Engineer: The target is a GGDEF domain-containing protein from Pseudomonadota, possibly just one domain of it, and the binder is a 76-residue minibinder.

Target sequence: MSQATIELCEKFLYTLEWLLAVTKRYTSQVHFGLVHINFSNPRLLGDTYGAQEATHKLDQILINLQAAFRKTDLVARDGVDFWVLVPFTPTDEILADKIREIIAIASQSSLEIVERDISIFSLPFCVPELNQDYTAAEFLAYLKKNHVRLASHKIVLPPVTS

Starting design: QKFVRFDDDDILSLFRMAINFLRRNGLFDDDDDDETEITALITENDDNIEEIIEAAIEKFQYRIDYEFEMRRRRRQ

Co-folded model of the target and the binder:
């Protein structure tokens, strides 16, 4: 993993941890969004393309996500998981436009051989989750484990079979 | 409905939280003048909470980028 990619992931986690603290203090006034995109079955990607080409294709997803979001939005990649942090969450209408862009990016034909699982989280959550002191990394792990319960929107794109 | 407004104490709190977090993680030197940065942000931003939060995020992210660049220069 390049030094620039490591720094981008660290910048993502630091910004998220700060936003978690801000929204805990200003619950009714400050909102943000998180998007999780998982390319299921990384083994099939590796078997089909080889490790180097599969990584290149996934890096292209990262680039496309960065281009689709604002300068203050952050995108991080961890293997086959992608996270988008959208500070100061827009209204449902603006979010719907972003969802369409995310689906289009996740539907690149060369990666449609695997299922893509998209979860969208609207933060802050209700009171029980607000009583937890998570690091940003612990929080993302918690979201992954509990995405069915916690996501405000779920989109599953099945593999394209031919 | 009335707009919810951030006062000067709320703005200071946002930036103090950001500065304290950066210090805790070794991303902010004690020599930096955070009062000057906070004061400039308050005077530049009116009562628009969206602009205040965006400005705080941009300053936070800029400081992280700056510290990473300085670390790269020290390693060379």
């Amino acid at each position: 993993m390049s030094q620039a990619t490591i720094e981008l992931c660290e910048k993502f986690l630091y910004t998220l941890e700060w936003l978690l603290a801000v929204t805990k203090r200003y619950t009714s006034q400050v909102h943000f969004g998180l998007v999780h995109i998982n390319f299921s079955n990384p083994r099939l990607l590796g078997d089909t393309y080889g490790a180097q080409e599969a990584t290149h294709k996934l890096d292209q997803i990262l680039i496309n996500l960065q281009a689709a979001f604002r300068k203050t939005d952050l995108v991080a990649r961890d293997g086959v998981d992608f996270w988008v942090l959208v500070p100061f969450t827009p209204t449902d209408e603006i979010l719907a436009d972003k969802i369409r862009e995310i689906i289009a990016i996740a539907s690149q034909s060369s990666l449609e051989i695997v299922e893509r699982d998209i979860s969208i989280f609207s933060l802050p959550f209700c009171v029980p989750e607000l009583n937890q002191d998570y690091t940003a990394a612990e929080f993302l792990a918690y979201l992954k484990k509990n995405h069915v319960r916690l996501a405000s929107h779920k989109i599953v794109l099945p593999p394209v079979t031919s | 409905q009335k707009f919810v407004r951030f006062d000067d104490d709320d703005i200071l709190s946002l930036f103090r939280m950001a500065i304290n977090f950066l210090r805790r993680n070794g991303l902010f030197d004690d020599d930096d003048d955070d009062e000057t940065e906070i004061t400039a942000l308050i005077t530049e931003n009116d009562d628009n909470i969206e602009e205040i939060i965006e400005a705080a995020i941009e300053k936070f992210q800029y400081r992280i980028d700056y510290e990473f660049e300085m670390r790269r220069r020290r390693r060379q």

How does the binder sit?

Analyst: It has no reliably predicted position on the target. Every structure and outcome here comes from computation, with nothing measured in an assay. Each round is compared with the incumbent, the best design so far.

Engineer: Round 1 makes D10Y and L14F in the binder's first helix and E58T in its third.

Analyst: Without a settled pose, the old residues have no known partners. The modelled interaction gets weaker. The variant is also unplaced, so contacts offer no explanation.

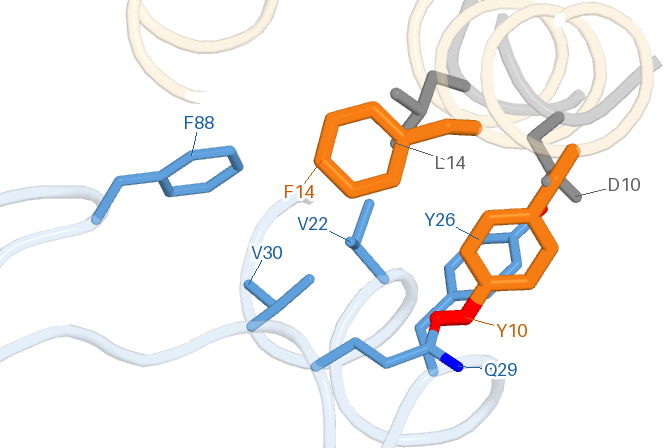
L14F and D10Y near target Val22, Tyr26 and Val30, with old side chains gray, new ones orange and target residues blue. The close-ups each come from a single predicted structure, whose polar contacts are dashed; the text follows the consensus of the predictions, so the two can differ.

Engineer: Round 2 tries S13Y and L14E in the first helix, with I49S in the third.

Analyst: These too begin without defined contacts. Together they are predicted to diminish binding, and no dependable pose emerges to show why.

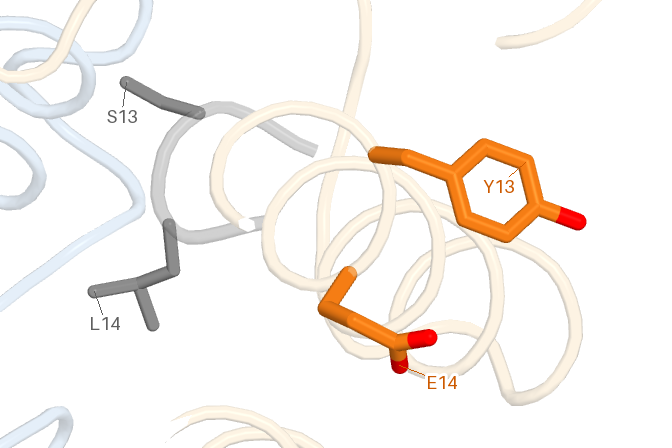
L14E and S13Y, with the old binder laid onto the new pose and no target residue near enough to draw.

Engineer: What about L14W with I49V in round 3?

Analyst: Neither old residue has an established partner. Again the modelled interaction weakens and the placement stays uncertain, leaving the starting design as the incumbent.

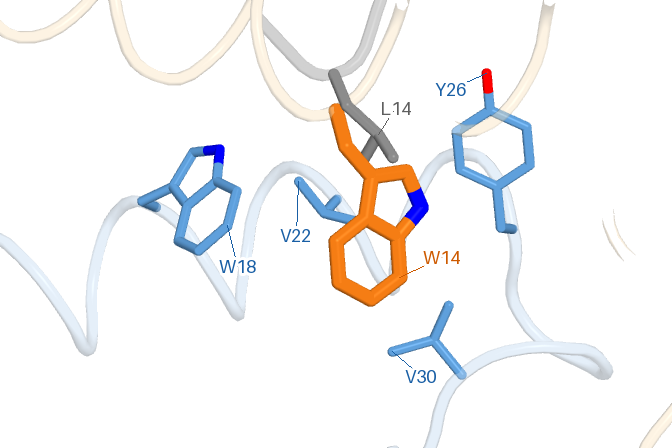
L14W beside target Trp18, Val22, Tyr26 and Val30.

Engineer: Round 4 reverses a charge in the third helix with E54R.

Analyst: Binder Glu54 has no assignable contacts. The change is predicted to boost binding and gives a new incumbent, now with a defined pose. Arg54 forms a salt bridge with target Asp73, hydrogen bonds to target Thr72 and the Pro87 backbone, and lies against Thr72, Pro87 and Arg70. Its long reach and several hydrogen-bond donors probably anchor it among these loops, despite the like charge on target Arg70.

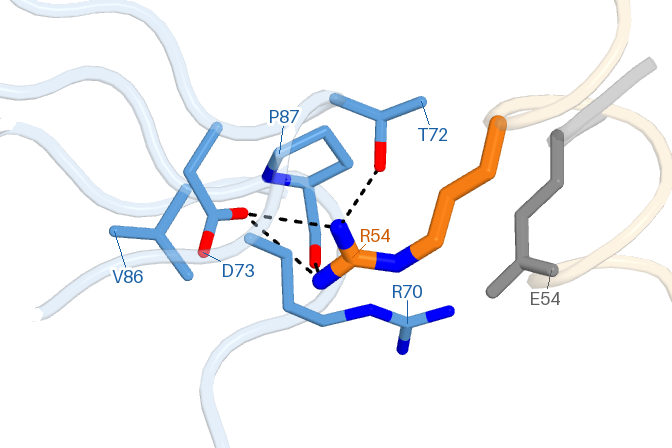
E54R among target Arg70, Thr72, Asp73 and Pro87.

Engineer: Round 5 combines F3R, R54F and I57L.

Analyst: Binder Phe3, in the opening loop, has no lasting contact. Arg54 holds that polar network, and Ile57, a turn along, rests against target Thr15, Trp18, Thr72 and Pro87. The modelled interaction gets much weaker, and the pose becomes uncertain. Losing arginine's polar bonds is a plausible cause, though three changes cloud the blame.

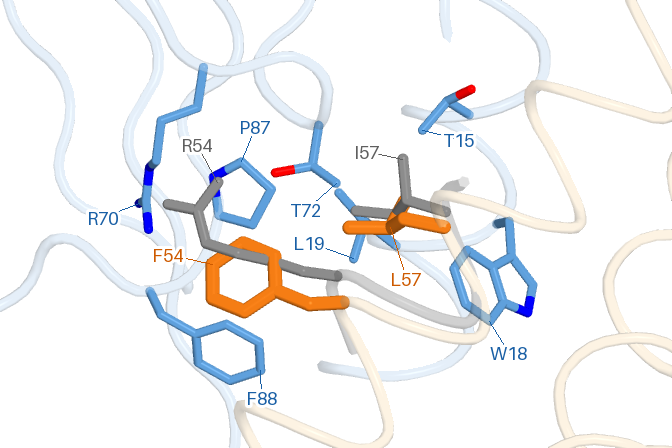
R54F and I57L with target Trp18, Arg70, Thr72 and Pro87.

Engineer: Round 6 pairs I57L with F60R.

Analyst: Binder Ile57 and Phe60 both lean on target Thr15 and Trp18, and Phe60 also reaches target Tyr14. The pair is predicted to diminish binding sharply, leaving no reliable pose. A charge may be poorly tolerated against this largely nonpolar surface, but the leucine could contribute too.

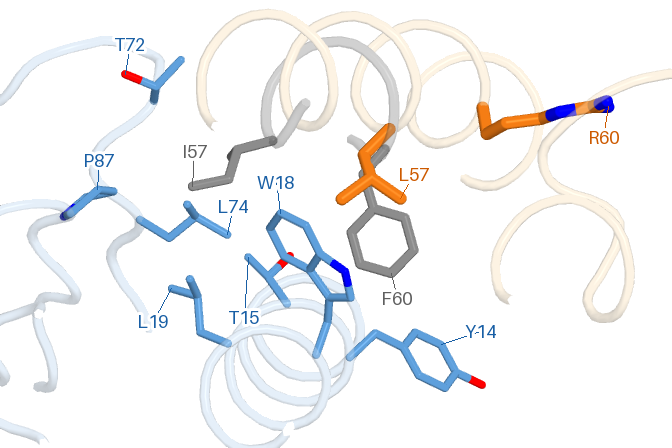
I57L and F60R, laid onto the earlier design's pose, near target Tyr14, Thr15 and Trp18.

Engineer: Round 7 stays on the third helix with A56I and F60V.

Analyst: Binder Ala56 touches target Trp18, while Phe60 spans target Tyr14, Thr15 and Trp18. The modelled interaction gets stronger, and both changes carry forward. Ile56 keeps the tryptophan contact, whereas Val60 has no consistent partner in this model. Shifting nonpolar bulk from position 60 to 56 may fit the ring better, though neither change is tested alone.

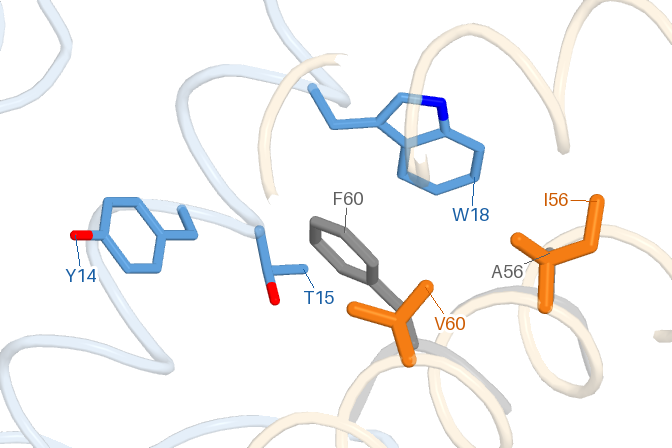
F60V and A56I beside target Tyr14, Thr15 and Trp18.

Engineer: How does round 8 go, with R5N, A18S and I56V?

Analyst: Binder Arg5 grazes target Gln29, and Ala18 and Ile56 flank target Trp18. Predicted binding falls, so the incumbent stands. Asn5 still grazes, Val56 still meets the tryptophan, and Ser18 adds a hydrogen bond to it. Although some packing appears elsewhere, the first helix loses hydrogen bonds to target Trp18, Arg25 and Tyr26. Smaller or more polar neighbours may seat the ring less well.

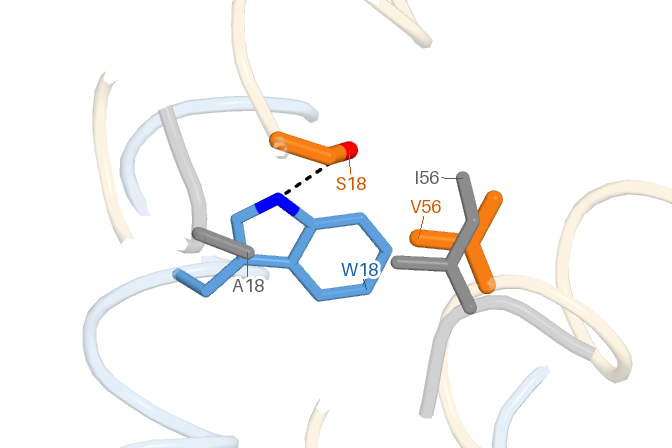
A18S and I56V around target Trp18.

Engineer: Round 9 is a single change, R54N.

Analyst: Binder Arg54 links target Thr72, Asp73 and Pro87. The modelled interaction becomes far weaker. Asn54 only rests against Thr72, and binder Glu51 loses its salt bridge to target Arg70. Polarity alone seems insufficient: asparagine lacks both the reach and the charge.

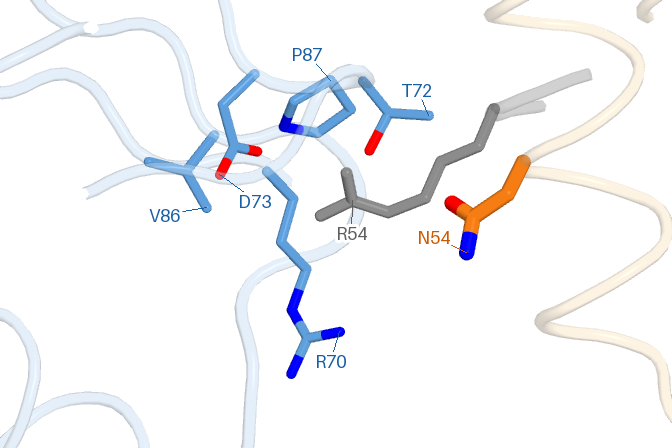
R54N with target Arg70, Thr72, Asp73 and Pro87.

Engineer: Round 10 makes S13D, L14V and N25H in the first helix.

Analyst: Binder Ser13 hydrogen bonds to target Arg25. Leu14 lies against target Val22 and Tyr26, with a backbone hydrogen bond to target Trp18, and Asn25 touches target Tyr14. The trio is predicted to boost binding and joins the incumbent. Asp13 forms a salt bridge with Arg25 and a hydrogen bond to Tyr26. Val14 retains leucine's contacts and adds packing against Trp18, while His25 stays on the target's Tyr14. Better charge pairing and a closer nonpolar fit could both help.

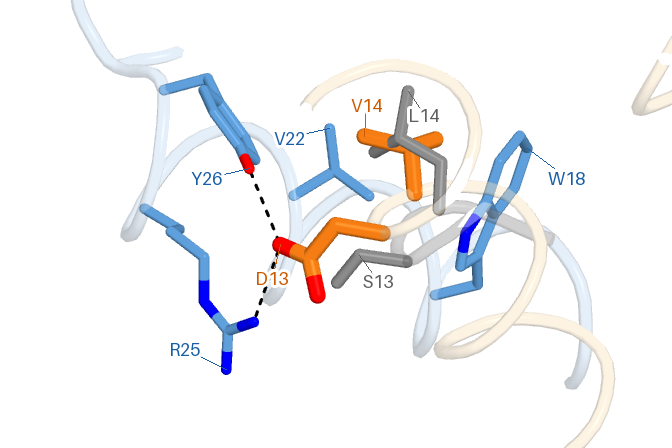
L14V and S13D near target Trp18, Val22, Arg25 and Tyr26.

Engineer: Round 11 brings D13P and R72K.

Analyst: Binder Asp13 bonds to target Arg25 and Tyr26, and Arg72, late in the third helix, pairs with target Glu7. Predicted binding drops steeply. Pro13 only brushes its neighbours, and Lys72 finds no stable partner despite keeping the charge. Both salt bridges disappear, and proline may also distort the helix, so the cost could be shared.

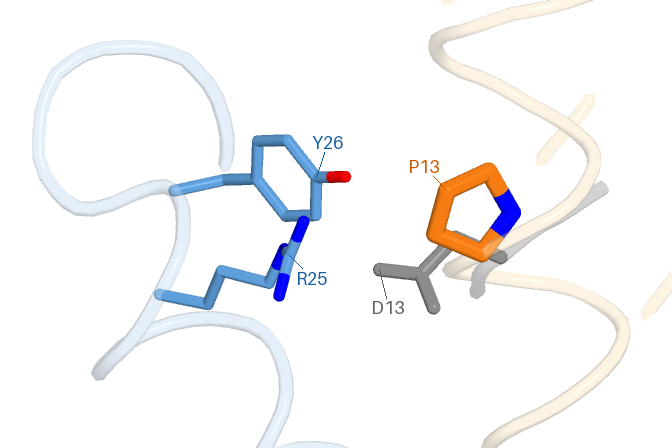
D13P beside target Arg25 and Tyr26.

Engineer: And round 12, with Q1S and Q61Y?

Analyst: Binder Gln1 has no regular partner, and Gln61, in the third helix, just skims target Lys11 and Leu74. The modelled interaction strengthens, and this becomes the incumbent. Ser1 stays free, while Tyr61 nestles against target Lys11, Thr15, Thr72 and Leu74 and hydrogen bonds to the Thr72 backbone. A ring with a polar tip plausibly suits that mixed surface, though it is not tested alone. Binder His25 gains a hydrogen bond to target Glu17, while the salt bridges from binder Arg54 to target Asp73 and binder Glu51 to target Arg70 drop out.

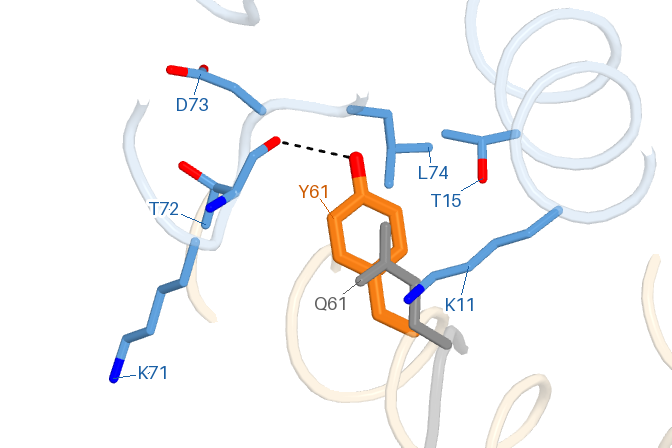
Q61Y among target Lys11, Thr15, Thr72 and Leu74.

Engineer: Round 13 applies R54F and I57L to this incumbent.

Analyst: Binder Arg54 still hydrogen bonds to target Thr72 and the Pro87 backbone, and Ile57 contacts target Trp18, Thr72 and Pro87. The changes are predicted to diminish binding. Both new residues reach target Phe88, Leu57 keeps its predecessor's partners, and Phe54 touches Thr72 without bonding to it. The added nonpolar contact apparently cannot replace the hydrogen bonds.

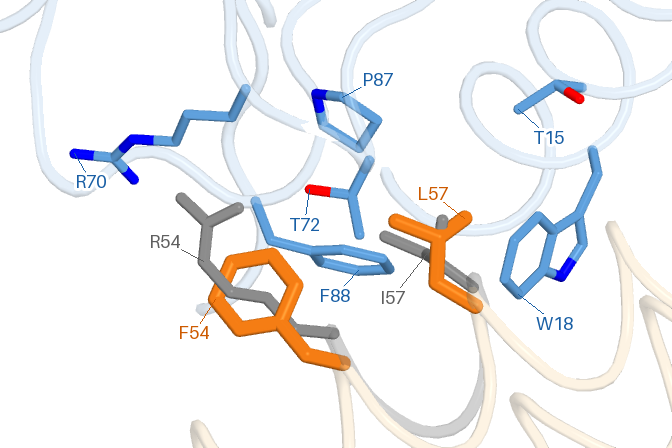
I57L and R54F with target Trp18, Thr72, Pro87 and Phe88.

Engineer: Round 14 shortens one side chain in the third helix, through E50D.

Analyst: Binder Glu50 lies against target Phe88. The modelled interaction gets weaker. Asp50 has no lasting contact, and the pose shifts, with binder Val14 leaving target Val22 and binder Ala18 leaving target Trp18 as other contacts form. Since the charge is unchanged, glutamate's extra length is probably what matters.

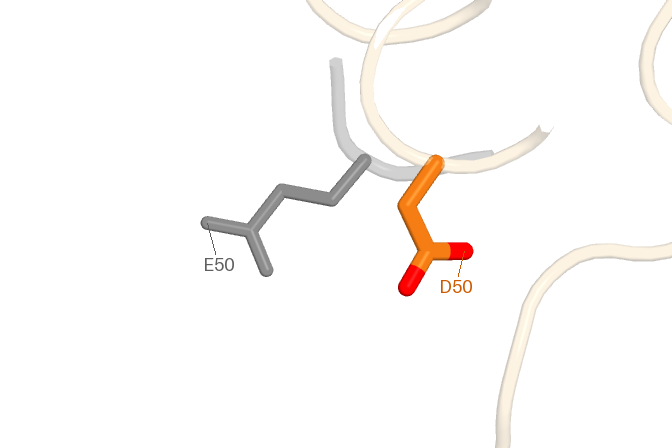
E50D, with the old binder laid onto the new pose and no target residue within drawing range.

Engineer: Round 15 alters the opening loop with K2N and F3R.

Analyst: Neither binder Lys2 nor Phe3 holds on to the target. Predicted binding is essentially unchanged, and the incumbent stays. Asn2 remains free and Arg3 merely brushes target Gln29, suggesting that these positions are peripheral.

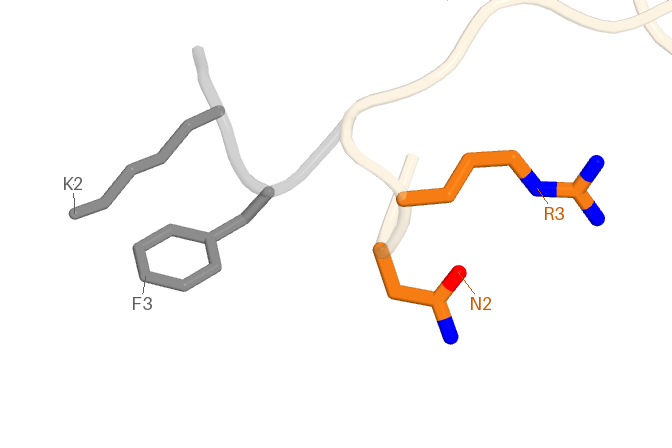
F3R and K2N, with the old binder laid onto the new pose and no target residue close enough to show.

Engineer: What happens in round 16, with V4E, F6M and I57L?

Analyst: Binder Val4 touches target Gln29, Phe6 covers target Tyr26 and Gln29, and Ile57 meets target Trp18, Thr72 and Pro87. The modelled interaction holds about level, so nothing is adopted. Glu4 grazes target Ser28 and Gln29, Met6 keeps both partners, and Leu57 keeps Trp18 and Pro87. Similar nonpolar residues seem acceptable at 6 and 57, which points to the accompanying changes in earlier rounds with I57L.

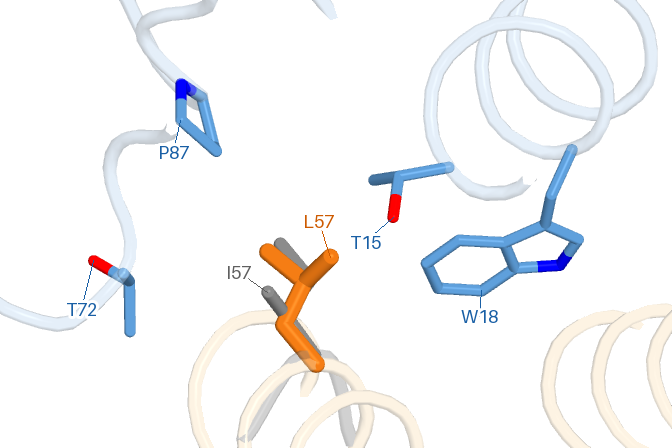
I57L near target Thr15, Trp18, Thr72 and Pro87.

Engineer: Round 17 tries S1Q, R54E and Y66R.

Analyst: Binder Ser1 and Tyr66 have no consistent partners, while Arg54 bonds to target Thr72 and Pro87. The set is predicted to diminish binding. Gln1 and Arg66 remain uninvolved, and Glu54 keeps only a touch on Thr72. Glutamate cannot donate arginine's hydrogen bonds, the likeliest explanation.

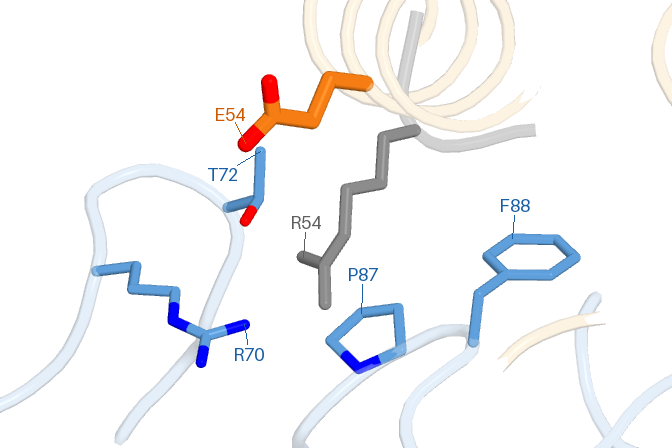
R54E with target Arg70, Thr72, Pro87 and Phe88.

Engineer: Round 18 combines F6Q and I64E.

Analyst: Binder Phe6 covers target Tyr26 and Gln29, and Ile64, in the third helix, rests on target Lys11. The modelled interaction gets considerably weaker. Gln6 scarcely reaches Gln29, and Glu64 forms no salt bridge with the lysine. The pose moves, regaining salt bridges to target Arg70 and Asp73 but losing polar bonds to target Glu17 and Tyr26. Removing two nonpolar supports probably unseats the binder.

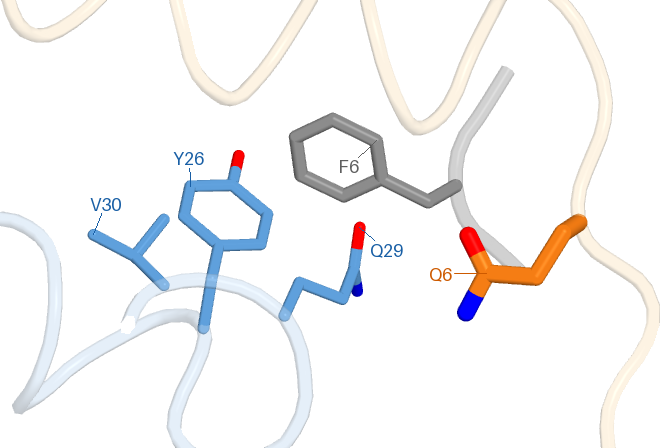
F6Q beside target Tyr26, Gln29 and Val30.

Engineer: Round 19 makes F6Y, A18L and R54Y.

Analyst: Binder Phe6 lies on target Tyr26 and Gln29, Ala18 on target Trp18, and Arg54 bonds to target Thr72 and Pro87. Predicted binding diminishes greatly. Yet Tyr6 hydrogen bonds to the target's Gln29 backbone, Leu18 stays on Trp18, and Tyr54 hydrogen bonds to target Arg70, Thr89 and the backbone of Pro87 and Phe88. Those contacts do not explain the drop. Crowding by leucine is possible, since binder Phe21 leaves target Trp18 and binder Arg24 loses target Glu17.

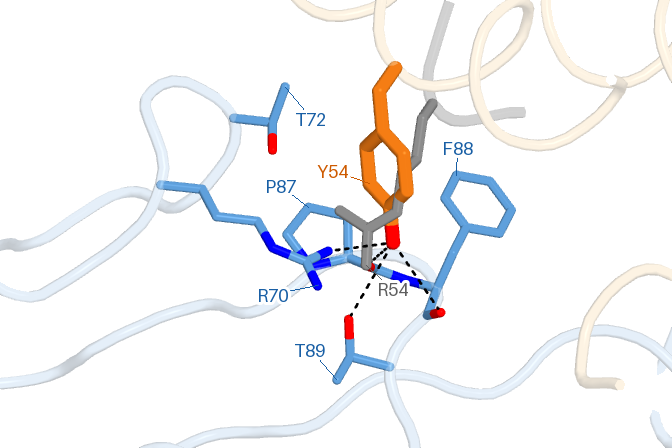
R54Y among target Arg70, Thr72, Pro87, Phe88 and Thr89.

Engineer: Which design comes out best overall?

Analyst: The incumbent from round 12, carrying Q1S, S13D, L14V, N25H, E54R, A56I, F60V and Q61Y. Its modelled interaction is far stronger than the starting design's, and its interface is confidently predicted.

Final design: SKFVRFDDDDILDVFRMAINFLRRHGLFDDDDDDETEITALITENDDNIEEIIRAIIEKVYYRIDYEFEMRRRRRQ

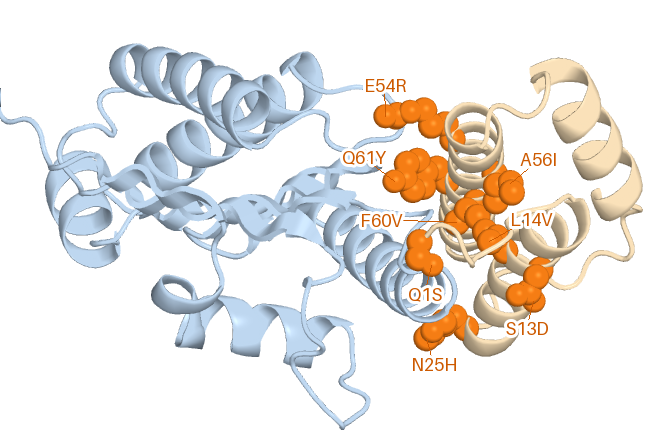
The whole final complex, with the target pale blue, the binder pale orange and side chains that differ from the start as orange spheres.

Engineer: So what does this target want from a binder?

Analyst: The predictions favor two helices enclosing target Trp18 with nonpolar side chains: binder Ala18, Phe21, Ile56, Ile57 and, in the final model, Val60. They favor arginine at binder position 54, donating hydrogen bonds to target Thr72 and the Pro87 backbone. Nearby, binder Glu50 reaches target Phe88, and Tyr61 fills the space between target Lys11 and Leu74. Nonpolar residues appear to suit binder positions 6 and 14, against target Tyr26, and 64, against target Lys11.

Charge pairs complete the modelled interface: binder Asp13 with target Arg25, binder Arg24 with target Glu17, binder Glu58 with target Lys71, binder Asp65 with target Lys11, and binder Arg72 with target Glu7.

The clearest changes to avoid are replacing binder Arg54 and shortening Glu50, each costly to predicted binding on its own. On the less certain evidence of combined changes, the predictions also disfavor proline at binder position 13, lysine at 72, serine or leucine at 18, arginine at 60, and strongly polar replacements at 6 and 64.